Design review of a minibinder against a DUF2237 protein

The target was a bacterial DUF2237 domain-containing protein, possibly a single domain of it. Its site consisted mostly of loops, with a few helix and strand residues, and mixed aromatic and charged side chains with exposed backbone.

Target sequence: MDHELNVLGTPLEPCCYAPMTGYFRDGFCRTIQEDTGTHVVCAIVTEDFLEYTKSKGNDLSTPLPYWNFPGLSPGDKWCLCVSRWLEVERVGKAPNILLEATHAKALQYVSLEVLRKYEFVIPK

Starting binder sequence: NMEEEKERLIKQLIRAMERLDRAIRTTRNKKVIEEKYNEVMEVVKIINDKYGMDPIMQVVLNMAVLLAAKGRKLIQELSQ

Modelled complex:
Amino acid sequence: MDHELNVLGTPLEPCCYAPMTGYFRDGFCRTIQEDTGTHVVCAIVTEDFLEYTKSKGNDLSTPLPYWNFPGLSPGDKWCLCVSRWLEVERVGKAPNILLEATHAKALQYVSLEVLRKYEFVIPK
Amino acid sequence: NMEEEKERLIKQLIRAMERLDRAIRTTRNKKVIEEKYNEVMEVVKIINDKYGMDPIMQVVLNMAVLLAAKGRKLIQELSQ
Repeated sequence: MDHELNVLGTPLEPCCYAPMTGYFRDGFCRTIQEDTGTHVVCAIVTEDFLEYTKSKGNDLSTPLPYWNFPGLSPGDKWCLCVSRWLEVERVGKAPNILLEATHAKALQYVSLEVLRKYEFVIPK
Repeated sequence: NMEEEKERLIKQLIRAMERLDRAIRTTRNKKVIEEKYNEVMEVVKIINDKYGMDPIMQVVLNMAVLLAAKGRKLIQELSQ
């Protein structure tokens, strides 16, 4: 559990605590065998991504206080389904990714070479 | 429409979860538990195919996934 790895082969780092992300809402893009959605891609969401995925039935923008979901704004970090990330990549709307916070299971679906093209780099 | 589809899938998932939960609590027949586990996982996969990031769907998915993992652990124990 504490030894889960990211796509770089190092210990999985947290994606975001504010908003609290992760399939298990613990800030990490963790997964288990039964998570066939593979909610493992830590992405920095953009306006284009949020609008696109909402049009496909995945509204991440609207706050849902009853469900403890604050609604996302551009620049927020979130653990995405690999398949939903690939879907937006095919249409040129893929958000950038924090590789250190992206679970190694993503490599079963997409190569590290592809993921590195979208690596978010914090300016120094 | 997408909202009607989401409602139908939630009902499907909850029914499959109830069957699996009942199997886990009431039998030691591995084959029965496996059948109900697979029923839950089929619906989980369908939902994740389109709506896996919808926050409301994700709540129901999380419940289903945790229950299914309990079933898998029991199947493994019964296989020893």

The binder had 80 residues in three helices. Helix 1 touched target Lys56 and Gly57, helix 2 ran past target Glu34 and Thr36, and the following loop met target Asn58, Cys81 and Arg84. Helix 3 stretched from target Trp67 past Tyr23 to Glu34. All structures and outcomes were computed, not measured.

Step 1. N48D replaced an asparagine in helix 2 that packed against target Thr36 and Gly37 and hydrogen-bonded to Thr36. Predicted binding was much higher, and the substitution was kept. Asp48 retained those contacts and added a hydrogen bond to the Gly37 backbone, which probably outweighed any repulsion from nearby target Asp35.

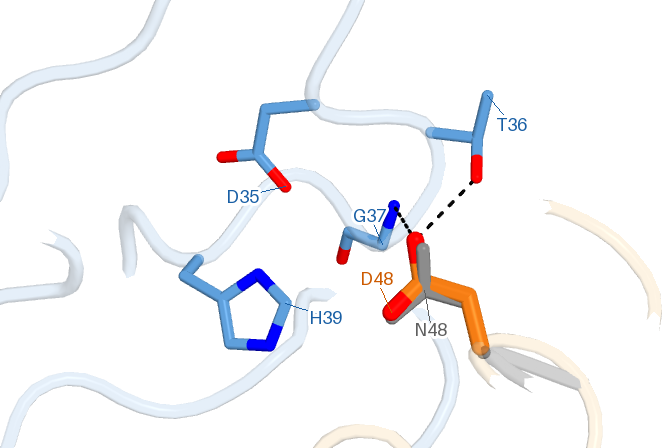
N48D beside target Asp35, Thr36, Gly37 and His39, with the old side chain gray, the new one orange and target residues blue. Here and below, any dashes link polar atoms that lie close in one sampled model; some don't hold up in repeat predictions, and the text doesn't count them.

Step 2. D48I put a branched hydrophobic residue in place of the aspartate bonded to target Thr36 and Gly37. There was reason to expect far weaker binding than with the best design so far, so Asp48 stayed. The binder could not be placed reliably, perhaps because isoleucine's side chain cannot form hydrogen bonds.

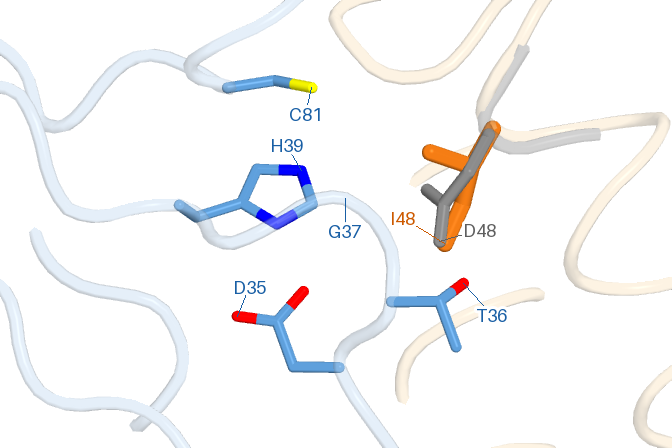
D48I with target Asp35, Thr36, Gly37, His39 and Cys81.

Step 3. I56A shortened a helix 3 residue that rested on target Leu64 and Trp67. The variant was predicted to track the best design so far closely and was not adopted. Ala56 only grazed those residues, suggesting that this packing contributed little.

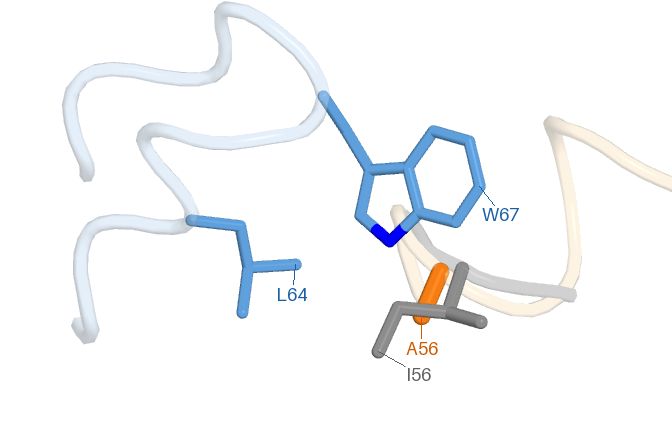
I56A with target Leu64 and Trp67.

Step 4. D48G removed the side chain that engaged target Thr36 and Gly37. The modelled binder held the target far less firmly, and the substitution was dropped. No dependable bound structure emerged. Since both isoleucine and glycine fared badly, loss of the aspartate's hydrogen bonds was a likely common cause.

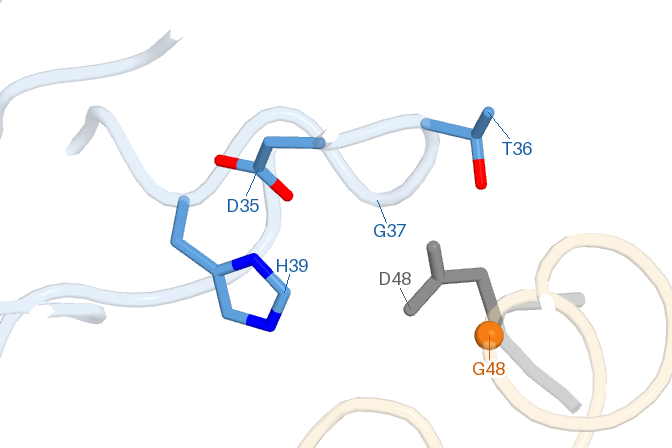
D48G with target Asp35, Thr36, Gly37 and His39.

Step 5. M41L exchanged a helix 2 methionine lying against target Glu34. The variant was expected to bind less strongly, so Met41 remained. Leu41 still lay against Glu34, and the contacts did not explain the decline.

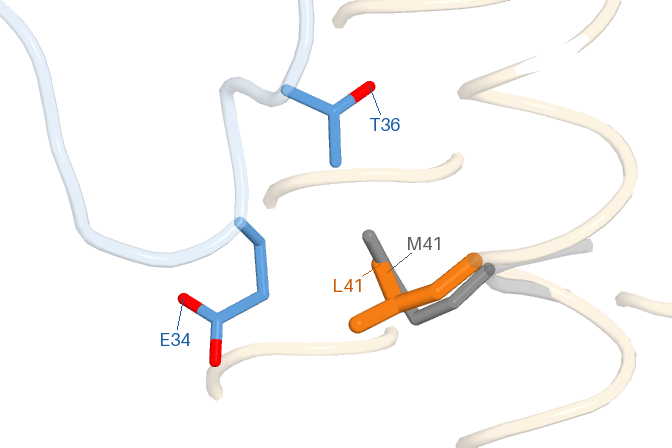
M41L with target Glu34 and Thr36.

Step 6. Y51W, M53D and I56L came together. Binder Tyr51, ending helix 2, had touched target Gly57; Met53, in the loop, had packed against target Phe49, Asn58, Leu80, Cys81 and Arg84; and Ile56 had met target Leu64 and Trp67. Computed binding was higher, and all three were carried forward. Trp51 and Asp53 gained hydrogen bonds to the target backbone at Lys56 and Cys81, respectively, while Leu56 made only faint contact. The new bonds may have helped, but no single substitution could be credited.

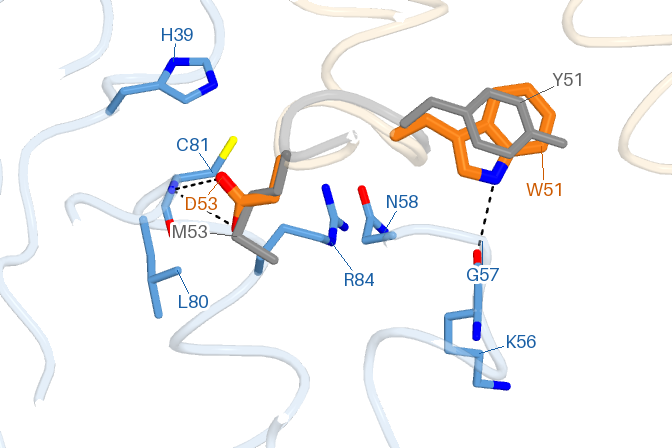
M53D and Y51W with target Lys56, Gly57, Asn58, Cys81 and Arg84.

Step 7. Y37N, M41Y and K50D altered helix 2. Binder Tyr37 and Met41 had packed against target Glu34, the tyrosine also hydrogen-bonding to it, while the Lys50 backbone bonded to target Asn58. There was reason to expect much weaker binding, and the set was discarded. The model gave no trustworthy placement, so disruption around Glu34 was only one possible cause.

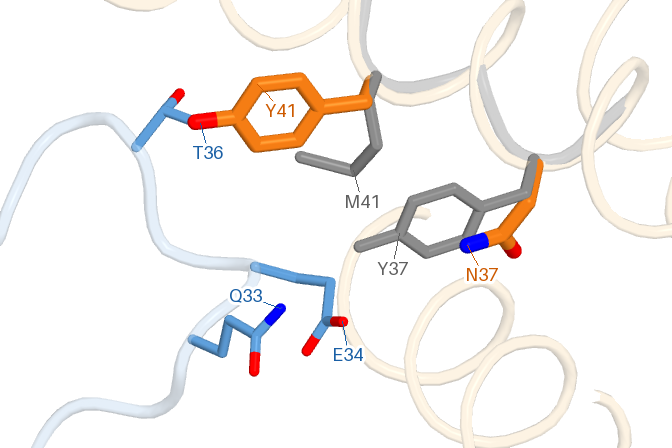
M41Y and Y37N laid onto the earlier design's pose, with target Gln33, Glu34 and Thr36.

Step 8. K45Q, A68S and R72T spanned helices 2 and 3. Binder Lys45 and Ala68 had brushed target Thr36 and Glu34, respectively, while Arg72 packed against target Gln33 and formed a salt bridge with Glu34. With these included, the binder was predicted to fall far short of the best design so far, and none was kept. Its bound position was uncertain. Losing the salt bridge was a plausible cause, though never tested alone.

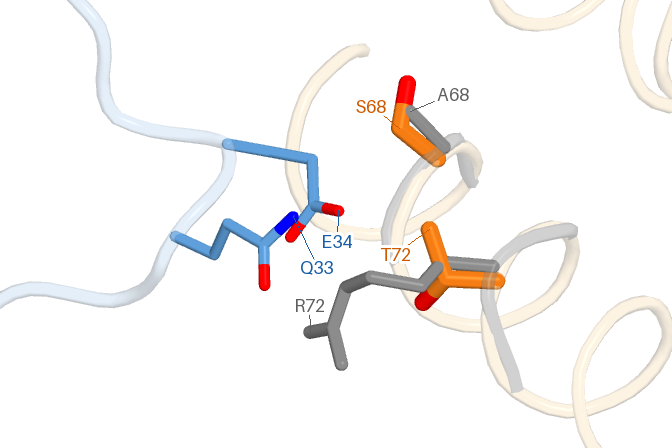
R72T and A68S laid onto the earlier design's pose, with target Gln33 and Glu34.

Step 9. K31R changed a helix 2 lysine with no lasting target contact. The modelled binder held the target about as firmly, and Lys31 stayed. Arg31 also made no consistent contact, so keeping the same charge away from the interface probably changed little.

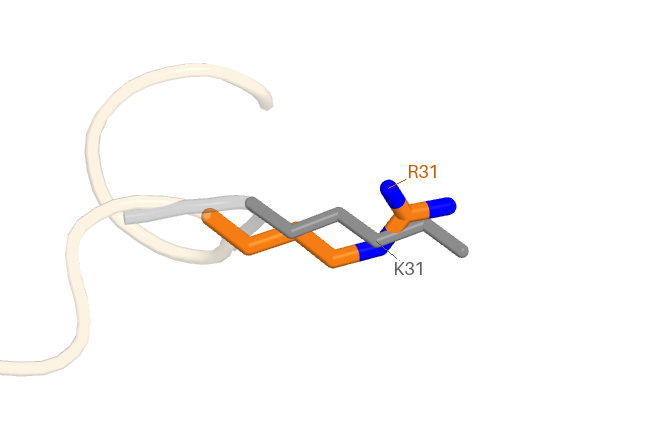
K31R, with no target residue close enough to be drawn.

Step 10. D53E, L56M and R72V were combined. Binder Asp53 had bonded to the target Cys81 backbone, Leu56 had skimmed target Leu64 and Trp67, and Arg72 had paired with target Glu34. The variant was expected to bind far less strongly and was set aside. No reliable complex was obtained. Glutamate may have been too long for its niche, or the missing salt bridge may have mattered; the effects could not be separated.

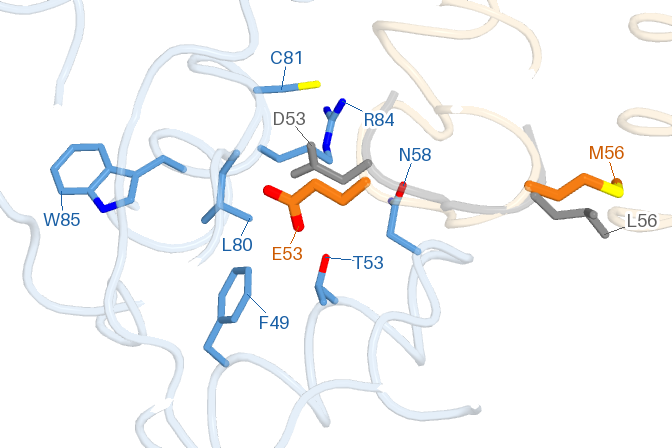
D53E and L56M laid onto the earlier design's pose, with target Asn58, Leu80, Cys81 and Arg84.

Step 11. N62T replaced a helix 3 asparagine that hydrogen-bonded to the target Tyr23 backbone. Predicted binding was higher, and the substitution was retained. Thr62 packed against Tyr23 instead, binder Val65 shifted from Tyr23 to target Phe24, and binder Leu66 also reached Phe24. This aromatic patch apparently rewarded packing more than the former hydrogen bond.

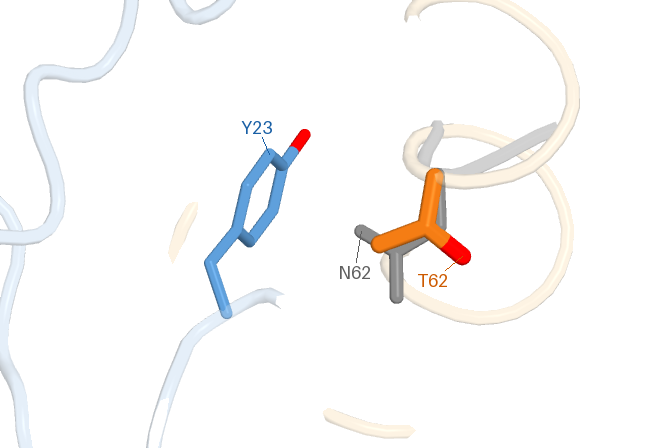
N62T with target Tyr23.

Step 12. D53A trimmed the loop aspartate that sat among target Asn58, Leu80, Cys81 and Arg84. There was reason to expect much weaker binding, so Asp53 stayed. Ala53 touched only Asn58, and the binder Asp48 backbone lost its bond to Arg84. Alanine probably left the niche underfilled, and it could not replace the hydrogen bond to Cys81.

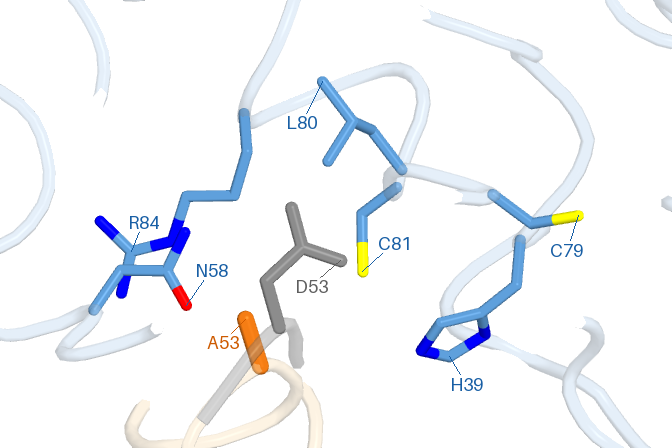
D53A with target Asn58, Leu80, Cys81 and Arg84.

Step 13. V65N placed an amide in helix 3, where valine packed against target Phe24, Ile32 and Glu34. The binder was predicted to underperform the best design so far, and Val65 was retained. Asn65 hydrogen-bonded to target Tyr23 and the Glu34 backbone but lost Phe24 and Ile32, suggesting that nonpolar contact was worth more here.

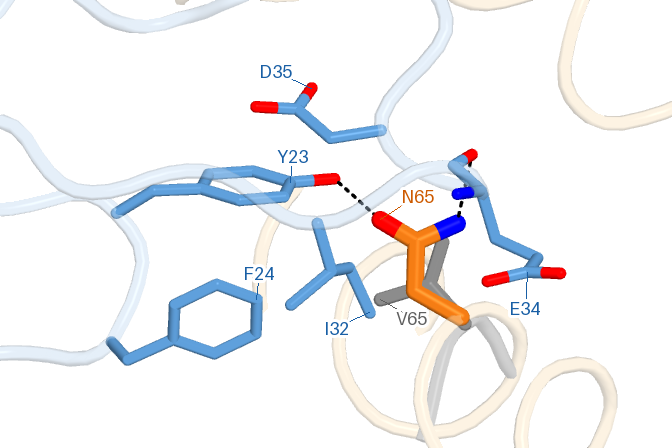
V65N with target Tyr23, Phe24, Ile32 and Glu34.

Step 14. Q58F replaced a helix 3 glutamine that touched target Tyr23 and hydrogen-bonded to target Arg25. The modelled binder held the target much less firmly, and the substitution was dropped. Phe58 packed against target Tyr23, Arg25 and His39, but the ring probably could not compensate for the lost polar bond.

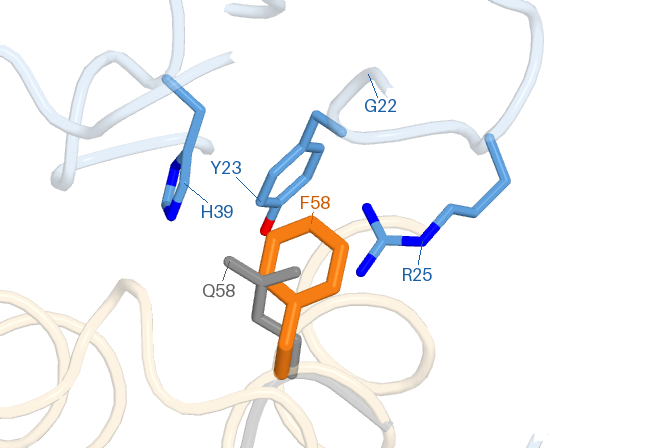
Q58F with target Gly22, Tyr23, Arg25 and His39.

Step 15. M2F, W51Y and T62S changed one residue in each helix. Binder Met2 had touched target Lys56 and Gly57, Trp51 had bonded to the Lys56 backbone, and Thr62 had rested on target Tyr23. The variant was expected to bind less strongly and was not kept. Phe2 additionally reached target Ser55, but Tyr51 lacked the backbone bond and Ser62 scarcely met Tyr23. Either loss could have contributed.

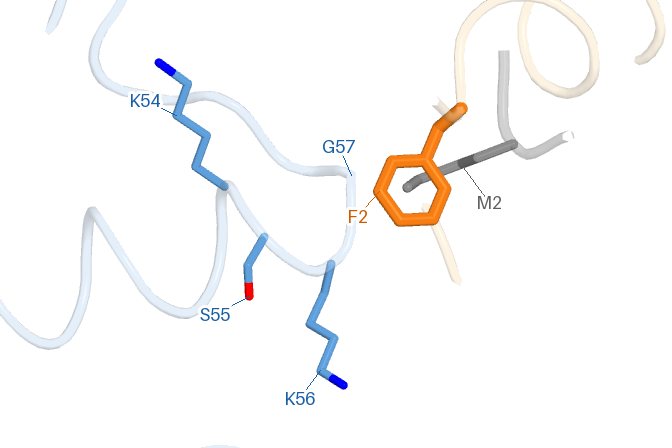
M2F with target Lys54, Ser55, Lys56 and Gly57.

Step 16. K6L replaced a helix 1 lysine that packed against target Gly57 and hydrogen-bonded to its backbone. Computed binding was much lower, so Lys6 remained. Leu6 made no stable contact, and binder Met2 lost target Lys56 and Gly57, suggesting that the lysine had anchored this end of the helix.

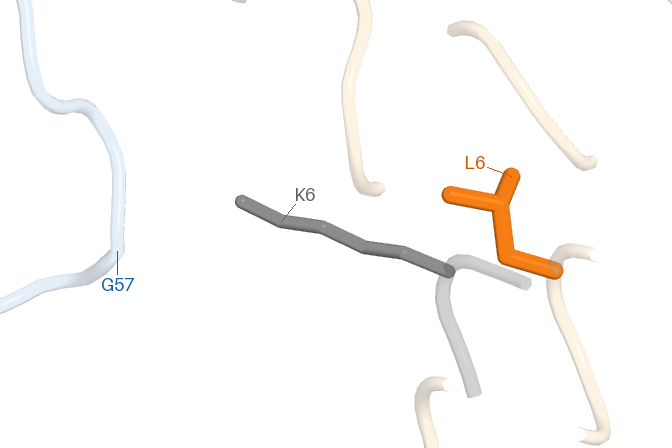
K6L with target Gly57.

The best design overall came from step 11 and carried N48D, Y51W, M53D, I56L and N62T. Its interface was modelled with confidence, and its predicted binding was far stronger than that of the starting binder.

Final binder sequence: NMEEEKERLIKQLIRAMERLDRAIRTTRNKKVIEEKYNEVMEVVKIIDDKWGDDPLMQVVLTMAVLLAAKGRKLIQELSQ

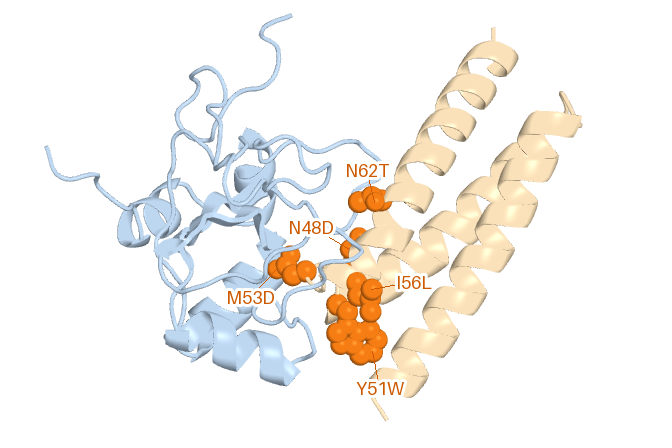
The whole final complex, with the target pale blue, the binder pale orange and side chains that differ from the start as orange spheres.

The predictions favored a binder whose polar side chains reached the target's exposed backbone: Asp48 to target Gly37, Asp53 to target Cys81 and Lys6 to target Gly57. They also favored binder Gln58 as a partner for target Arg25. Every single substitution that stripped the polar group from one of these four carried a large predicted cost.

Around target Tyr23, Phe24 and Ile32, the predictions preferred compact, branched side chains, binder Thr62 and Val65, to asparagine. Beside target Glu34 they preferred binder Met41 to leucine. Binder Tyr37, Trp51 and Arg72 seemed worth preserving, though that evidence came only from combined substitutions, while positions 31 and 56 tolerated the single changes tried. The exchanges to avoid were nonpolar residues at the four polar anchors and an amide in place of packing at the aromatic patch.